# Designing an antibody Fv against a Fervidobacterium nuclease

The target is a PD-(D/E)XK nuclease superfamily protein from Fervidobacterium: MISGILFGSGVYHEIEKEVSGGIIDILIENNGVAYIIELKVDKSAKEALEQIKERRYYEGFTSKKCYLIGVSIDSRLKNIKEWTYEVIEAK

The starting Fv, numbered sequentially along each chain: VH: EVQLVESGGGLVQPGGSLRLSCAASGFNFLFFVIHWVRQAPGKGLEWVASIIPIFGLTSYADSVKGRFTISADTSKNTAYLQMNSLRAEDTAVYYCARDDIFDDPEDRPYWGQGTLVTVSS VL: DIQMTQSPSSLSASVGDRVTITCRASQSIDDYLAWYQQKPGKAPKLLIYSASYLDSGVPSRFSGSRSGTDFTLTISSLQPEDFATYYCQQSRKQPLPTSTFGQGTKVEIK

Predicted complex (target, then binder):
Amino acid sequence: MISGILFGSGVYHEIEKEVSGGIIDILIENNGVAYIIELKVDKSAKEALEQIKERRYYEGFTSKKCYLIGVSIDSRLKNIKEWTYEVIEAK
Amino acid sequence: EVQLVESGGGLVQPGGSLRLSCAASGFNFLFFVIHWVRQAPGKGLEWVASIIPIFGLTSYADSVKGRFTISADTSKNTAYLQMNSLRAEDTAVYYCARDDIFDDPEDRPYWGQGTLVTVSS
Amino acid sequence: DIQMTQSPSSLSASVGDRVTITCRASQSIDDYLAWYQQKPGKAPKLLIYSASYLDSGVPSRFSGSRSGTDFTLTISSLQPEDFATYYCQQSRKQPLPTSTFGQGTKVEIK
Repeated sequence: MISGILFGSGVYHEIEKEVSGGIIDILIENNGVAYIIELKVDKSAKEALEQIKERRYYEGFTSKKCYLIGVSIDSRLKNIKEWTYEVIEAK
Repeated sequence: EVQLVESGGGLVQPGGSLRLSCAASGFNFLFFVIHWVRQAPGKGLEWVASIIPIFGLTSYADSVKGRFTISADTSKNTAYLQMNSLRAEDTAVYYCARDDIFDDPEDRPYWGQGTLVTVSS
Repeated sequence: DIQMTQSPSSLSASVGDRVTITCRASQSIDDYLAWYQQKPGKAPKLLIYSASYLDSGVPSRFSGSRSGTDFTLTISSLQPEDFATYYCQQSRKQPLPTSTFGQGTKVEIK
């Protein structure tokens, strides 16, 4: 779903990016901004966002503005149920 | 520069179909909201449908649910509004508009020029 | 559904008057509110976005403010070119992207 959208877009992205805190589900970088996306199936978007924060996936991107994005997927509908985000300003 | 260009408007009979396009440029299409908004002659602004392209998330006004479909082709930076089962009350100028999703002051809304849809026998 | 209650529906005022138009959201929309001006036969023109940010080229007599779910557009000294209809628009994105408009306020010169 999201990966198919990214494939056709021409925007720089990485799927399952390894970083010191673990594996980022989706990383997108565009115009000096980083987007760190964590997906959870049948769990809350807030839980997904909290994982990004707890594992500090954004630590390698502190020179950039980062959007930390938690996404919840409904397994029955196979679609996004909810999403939430937090901003980390560039240092 | 940010641009949104609507096309596909025209005259159509009741019960007919029409597809509108919104060609976008000058911004990261994936991470914005695209709205379709319409205005019937002499009436106020009425929201029709929205999409967030990166998520494929859509929503619709009750007046168009089941008849209209919003979509996006991210390879073309274009949003679409497929309008089926058209009624006379769907007659309006249709605008597409960009809106931000992250509350960034630099990501102000932009509107296209509009395209006229006339539903008449 | 988020409803926007805009008031008044119309008003008459003289050049130089202070004009205040309000919109109330039925639930929290944070700062996801824009104000538009529309003249007959023209597309809407953005005045204010994110509740209080003045768009480039818009005269400084226009301002926007927020108190909770109450939003205000103020014209500090009405000019002849301000004769128009004004709309508020909410555009909250979560959980789904939605938008709704106030019904509009027609500003007429006495």

All structures and outcomes here are computed predictions about the interface, not measurements.

1. What happens with heavy-chain L30→K/I52→R, where L30 rests on target S9 and V11, and I52 on target W83? The design ranks far lower, with no reliable placement on the target. These largely nonpolar patches probably tolerate charge poorly, though either change could be responsible.

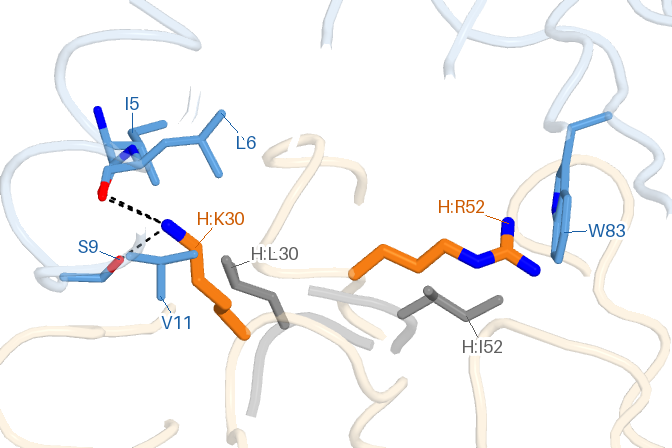
Heavy-chain L30→K/I52→R near target S9, V11 and W83, with old side chains gray, new ones orange and target residues blue. Only one of the repeated predictions is pictured each time, with dashes for its possible hydrogen bonds; only those that persist from model to model count as bonds in the text.

2. How does heavy-chain D107→N with light-chain Y32→D/Q94→I fare? D107 makes no lasting contact, Y32 grazes target Y85, and Q94 lies against target W83 and Y85, hydrogen-bonding to the W83 backbone. The calculation favors it, and it becomes the working design. I94 spans target W83, T84 and Y85, while light-chain P95 gains a backbone hydrogen bond to W83. Nonpolar packing along this strand may outweigh a lost salt bridge between heavy-chain D104 and target K65, but no change is isolated.

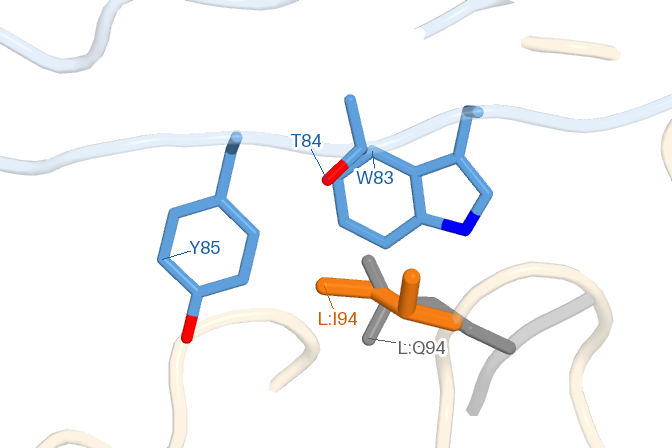
Light-chain Q94→I beside target W83, T84 and Y85.

3. Does light-chain D55→E/S99→A matter, when neither residue holds a contact with the target? The ranking is essentially unchanged, and the working design stays. The replacements are mild and also remain clear of the target.

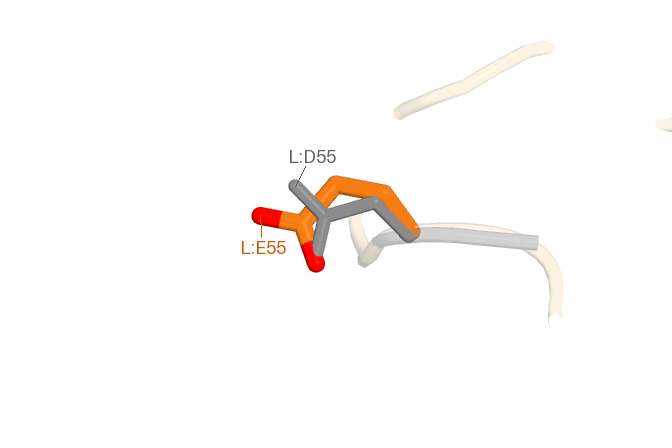
Light-chain D55→E, with no target residue close enough to show.

4. What about heavy-chain F31→Y/D103→E, where F31 sits against target I28 and Y35, and D103 brushes target Y85? This ranks lower and is dropped. Y31 hydrogen-bonds to target N30 but leaves I28, while E103 still only brushes Y85. The new bond may not repay the lost hydrophobic contact.

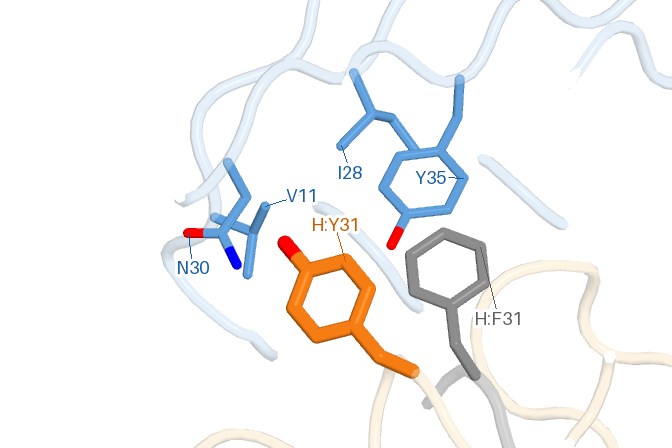
Heavy-chain F31→Y among target V11, I28, N30 and Y35.

5. How does the interface take heavy-chain L30→V/F55→Y/F102→E? L30 meets target S9 and V11; F55 nestles among target I2, I69, V71, I80 and W83; F102 contacts target Y35, Y67, I69, W83 and Y85. The design is strongly disfavored and yields no dependable complex. Placing a hydroxyl and a charge in hydrophobic sites is a plausible cause.

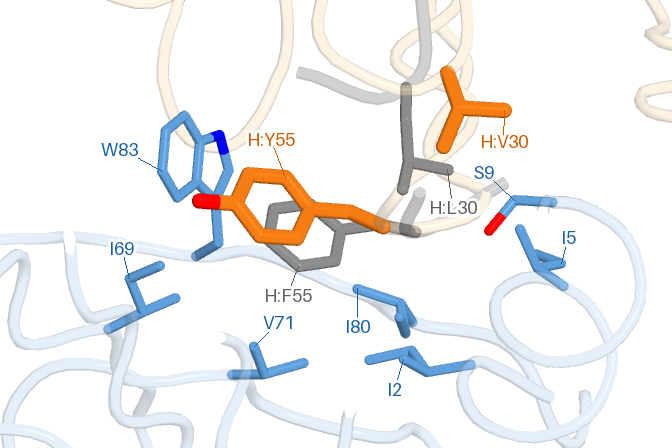
Heavy-chain F55→Y/L30→V, overlaid on the earlier pose, near target S9, V71, I80 and W83.

6. What if the replacements are aliphatic, as in heavy-chain F55→I/F102→L with light-chain I94→L? All three original residues touch target W83. The result ranks far lower, and its binding position is uncertain. Hydrophobicity alone seems insufficient, so side-chain shape probably matters too.

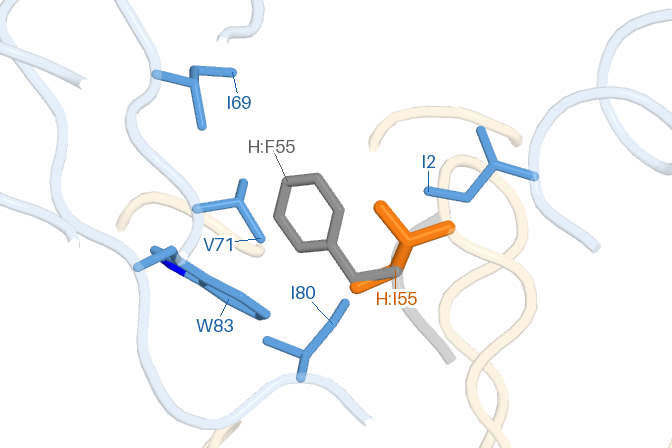
Heavy-chain F55→I among target I2, I69, V71, I80 and W83.

7. What comes of heavy-chain I34→F/D103→E/E106→K, where only D103 reaches the target, lightly, at Y85? It ranks higher and becomes the working design. E103 makes a backbone hydrogen bond to Y85, while F34 and K106 stay out of contact. D103→E made no such bond in design 4, so its companions may help position the loop.

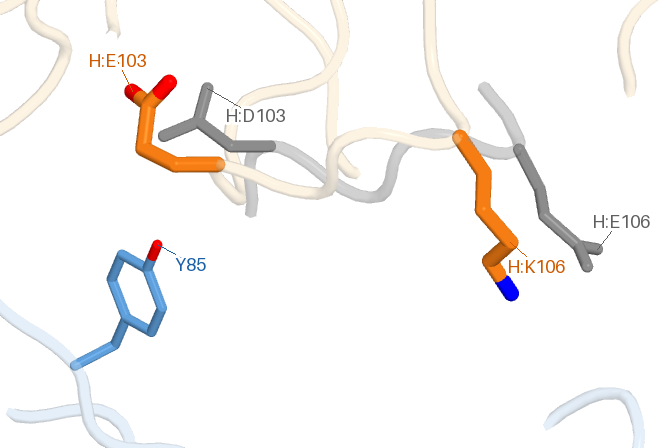
Heavy-chain D103→E/E106→K near target Y85.

8. Is there room for heavy-chain I101→F/F102→Y? I101 leans on target W83, and F102 fills the site around target Y35, Y67 and I69. The calculation strongly disfavors the pair. F101 reaches target Y67, W83 and Y85, while Y102 leaves Y35, I69 and W83 and hydrogen-bonds to target K65. The added bulk appears to displace residue 102 from its hydrophobic seat.

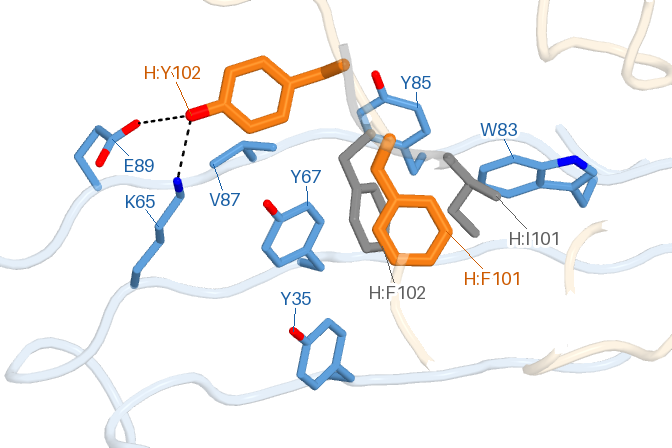
Heavy-chain I101→F/F102→Y around target K65, Y67, W83 and Y85.

9. Where does heavy-chain I54→V with light-chain I94→K/P95→Y land? I54 skims target I2, I5, L6 and I28, I94 covers target W83 to Y85, and P95 bonds to the W83 backbone. It lands far lower in the ranking. V54 remains marginal, K94 keeps only Y85, and Y95 meets target E82 without the backbone bond. Losing these holds on W83 is the likely cost.

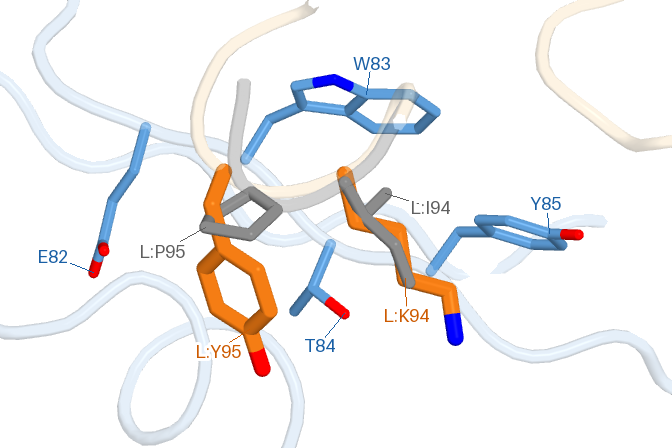
Light-chain I94→K/P95→Y along target E82, W83, T84 and Y85.

10. What does heavy-chain L30→K/F31→S/I54→E do? L30 touches target S9 and V11, F31 lies on target I28, Y35 and I69, and I54 skirts the target's first helix. The design ranks far lower, and no trustworthy arrangement emerges. Polar replacements probably suit this greasy surface poorly.

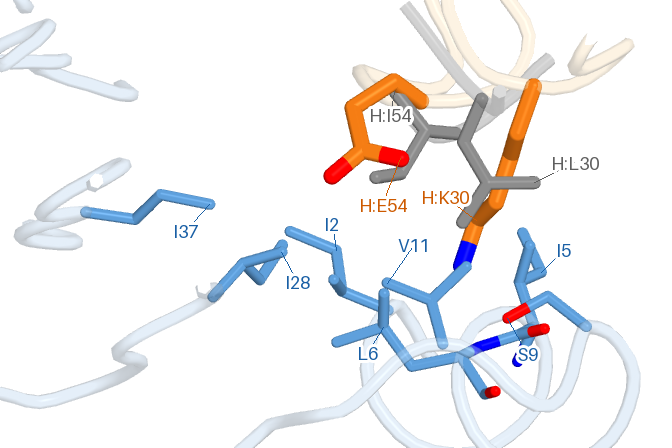
Heavy-chain L30→K/I54→E, overlaid on the earlier pose, near target I2, L6, S9 and V11.

11. How does heavy-chain F29→I/F55→L/F102→L compare? F29 rests against target N30 and Y35, while F55 and F102 occupy their sites beside target W83. It is strongly disfavored. I29 loses contact, L55 retains only W83, and L102 gives up target Y35 and I69. The smaller side chains apparently cannot span what the rings covered.

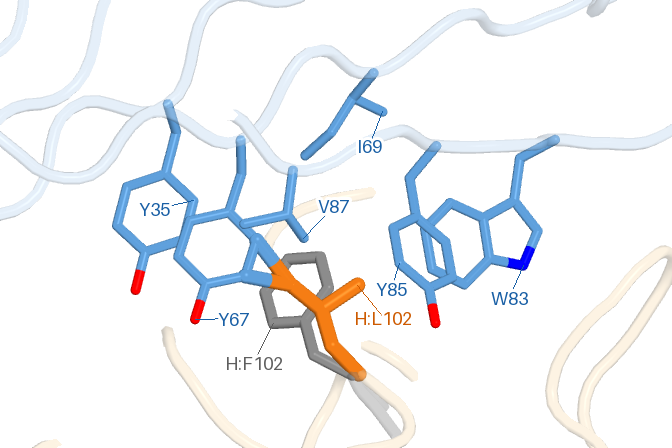
Heavy-chain F102→L near target Y35, Y67, I69, W83 and Y85.

12. What follows from heavy-chain F32→Y with light-chain L96→K, when F32 has no stable target contact and L96 just grazes target K81? The calculation favors this pair, making it the working design. Y32 stays off the target and K96 still grazes K81, so the contacts do not explain the gain.

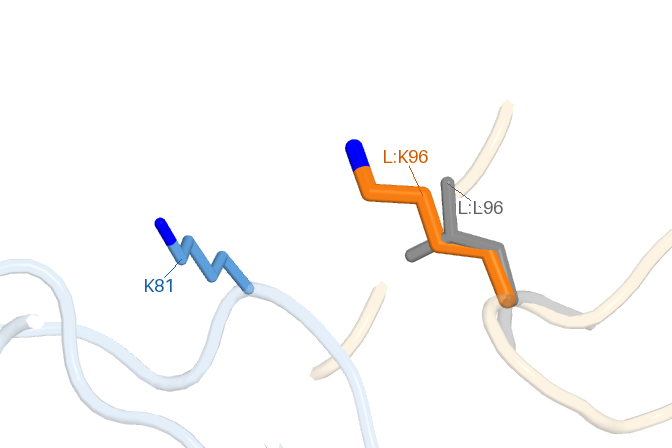
Light-chain L96→K near target K81.

13. How is heavy-chain L30→Y/I54→V with light-chain P95→K received? These residues meet target V11, I2 and the W83 backbone, respectively. The design ranks far lower. Y30 adds a hydrogen bond to the target S9 backbone, V54 moves to target L6, and K95 keeps the backbone bond. Heavy-chain F29 loses target N30, but the contacts hardly account for so large a drop.

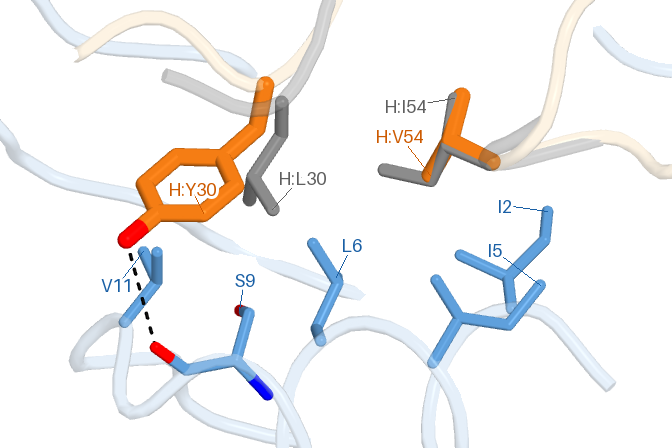
Heavy-chain L30→Y/I54→V beside target I2, L6, S9 and V11.

14. What results from heavy-chain F29→H/I52→W/F102→L? F29 contacts target N30 and Y35, I52 touches target W83, and F102 reaches from W83 to Y35. The calculation strongly disfavors it. The Fv shifts, H29 moves to target Y67, and L102 again lacks target Y35 and I69. W52 keeps W83, but its bulk may contribute to the shift.

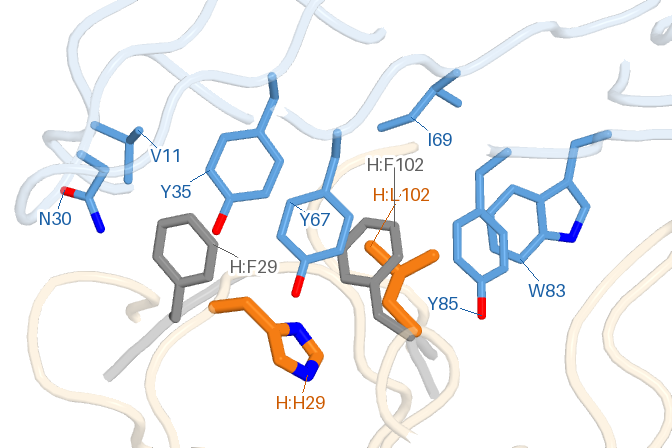
Heavy-chain F29→H/F102→L near target N30, Y35, Y67 and Y85.

15. And heavy-chain L30→A/F31→Y/P53→V, where L30 meets target V11, F31 meets target I28 and Y35, and P53 brushes target I5? This ranks lower. A30 only skims target S9, Y31 trades its partners for V11, and V53 stays marginal. Heavy-chain F29 also loses its contacts, suggesting that the loop sits less snugly.

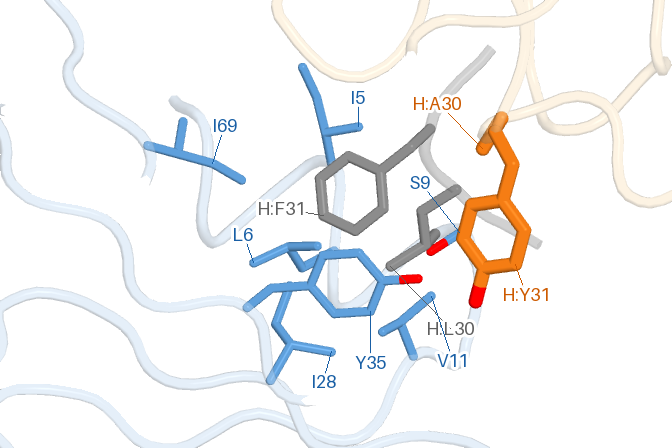
Heavy-chain L30→A/F31→Y near target S9, V11, I28 and Y35.

16. What is the effect of heavy-chain F55→V/L57→V with light-chain I94→S? All three touch target W83; F55 also reaches target I2, V71 and I80, L57 target K81, and I94 target T84 and Y85. The design is disfavored. V55 keeps V71 and W83, V57 meets I80 and W83, and S94 only hydrogen-bonds to the W83 backbone. Reduced nonpolar coverage is the likely reason.

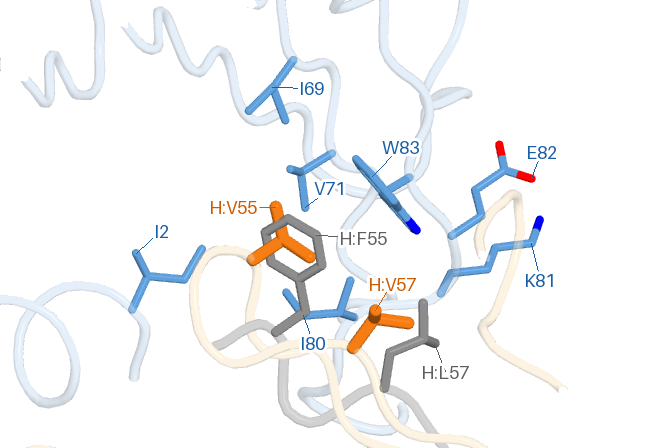
Heavy-chain F55→V/L57→V around target V71, I80, K81 and W83.

17. How does heavy-chain F102→M with light-chain P95→Y rank, given F102's largely aromatic surroundings and P95's backbone bond to target W83? It ranks far lower. M102 keeps most of the ring's partners but loses W83, and Y95 again exchanges the backbone bond for contact with target E82. Both losses involve W83, and either could matter.

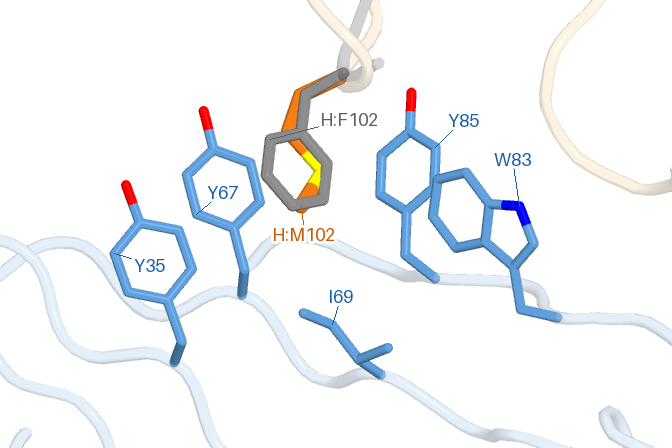
Heavy-chain F102→M among target Y35, Y67, I69, W83 and Y85.

Design 12 is the best overall, ranking far above the start with a confidently predicted interface. It carries heavy-chain F32→Y/I34→F/D103→E/E106→K/D107→N and light-chain Y32→D/Q94→I/L96→K.

Its sequence is: VH: EVQLVESGGGLVQPGGSLRLSCAASGFNFLFYVFHWVRQAPGKGLEWVASIIPIFGLTSYADSVKGRFTISADTSKNTAYLQMNSLRAEDTAVYYCARDDIFEDPKNRPYWGQGTLVTVSS VL: DIQMTQSPSSLSASVGDRVTITCRASQSIDDDLAWYQQKPGKAPKLLIYSASYLDSGVPSRFSGSRSGTDFTLTISSLQPEDFATYYCQQSRKIPKPTSTFGQGTKVEIK

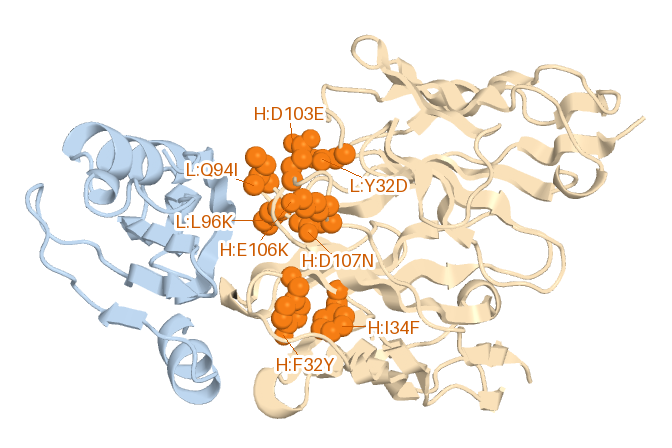
The final complex, with the target pale blue, the binder pale orange and side chains that differ from the start as orange spheres.

What does this target want from a binder? The predictions favor hydrophobic cover around target W83, with phenylalanine at heavy-chain 55 and 102 and aliphatic residues at heavy-chain 52, 57 and 101 and light-chain 94. Beside target V11, I28 and Y35, they favor heavy-chain F29, L30 and F31.

The favored polar contacts are backbone hydrogen bonds from light-chain K93 and P95 to target W83 and from heavy-chain E103 to target Y85. The salt bridge between heavy-chain D104 and target K65 is also present in the final model.

The predictions argue against charges on the nonpolar patches, against shrinking or hydroxylating the contacting phenylalanines, and against trading packing for an extra hydrogen bond. Because the changes came in groups, these preferences are inferred from patterns across designs.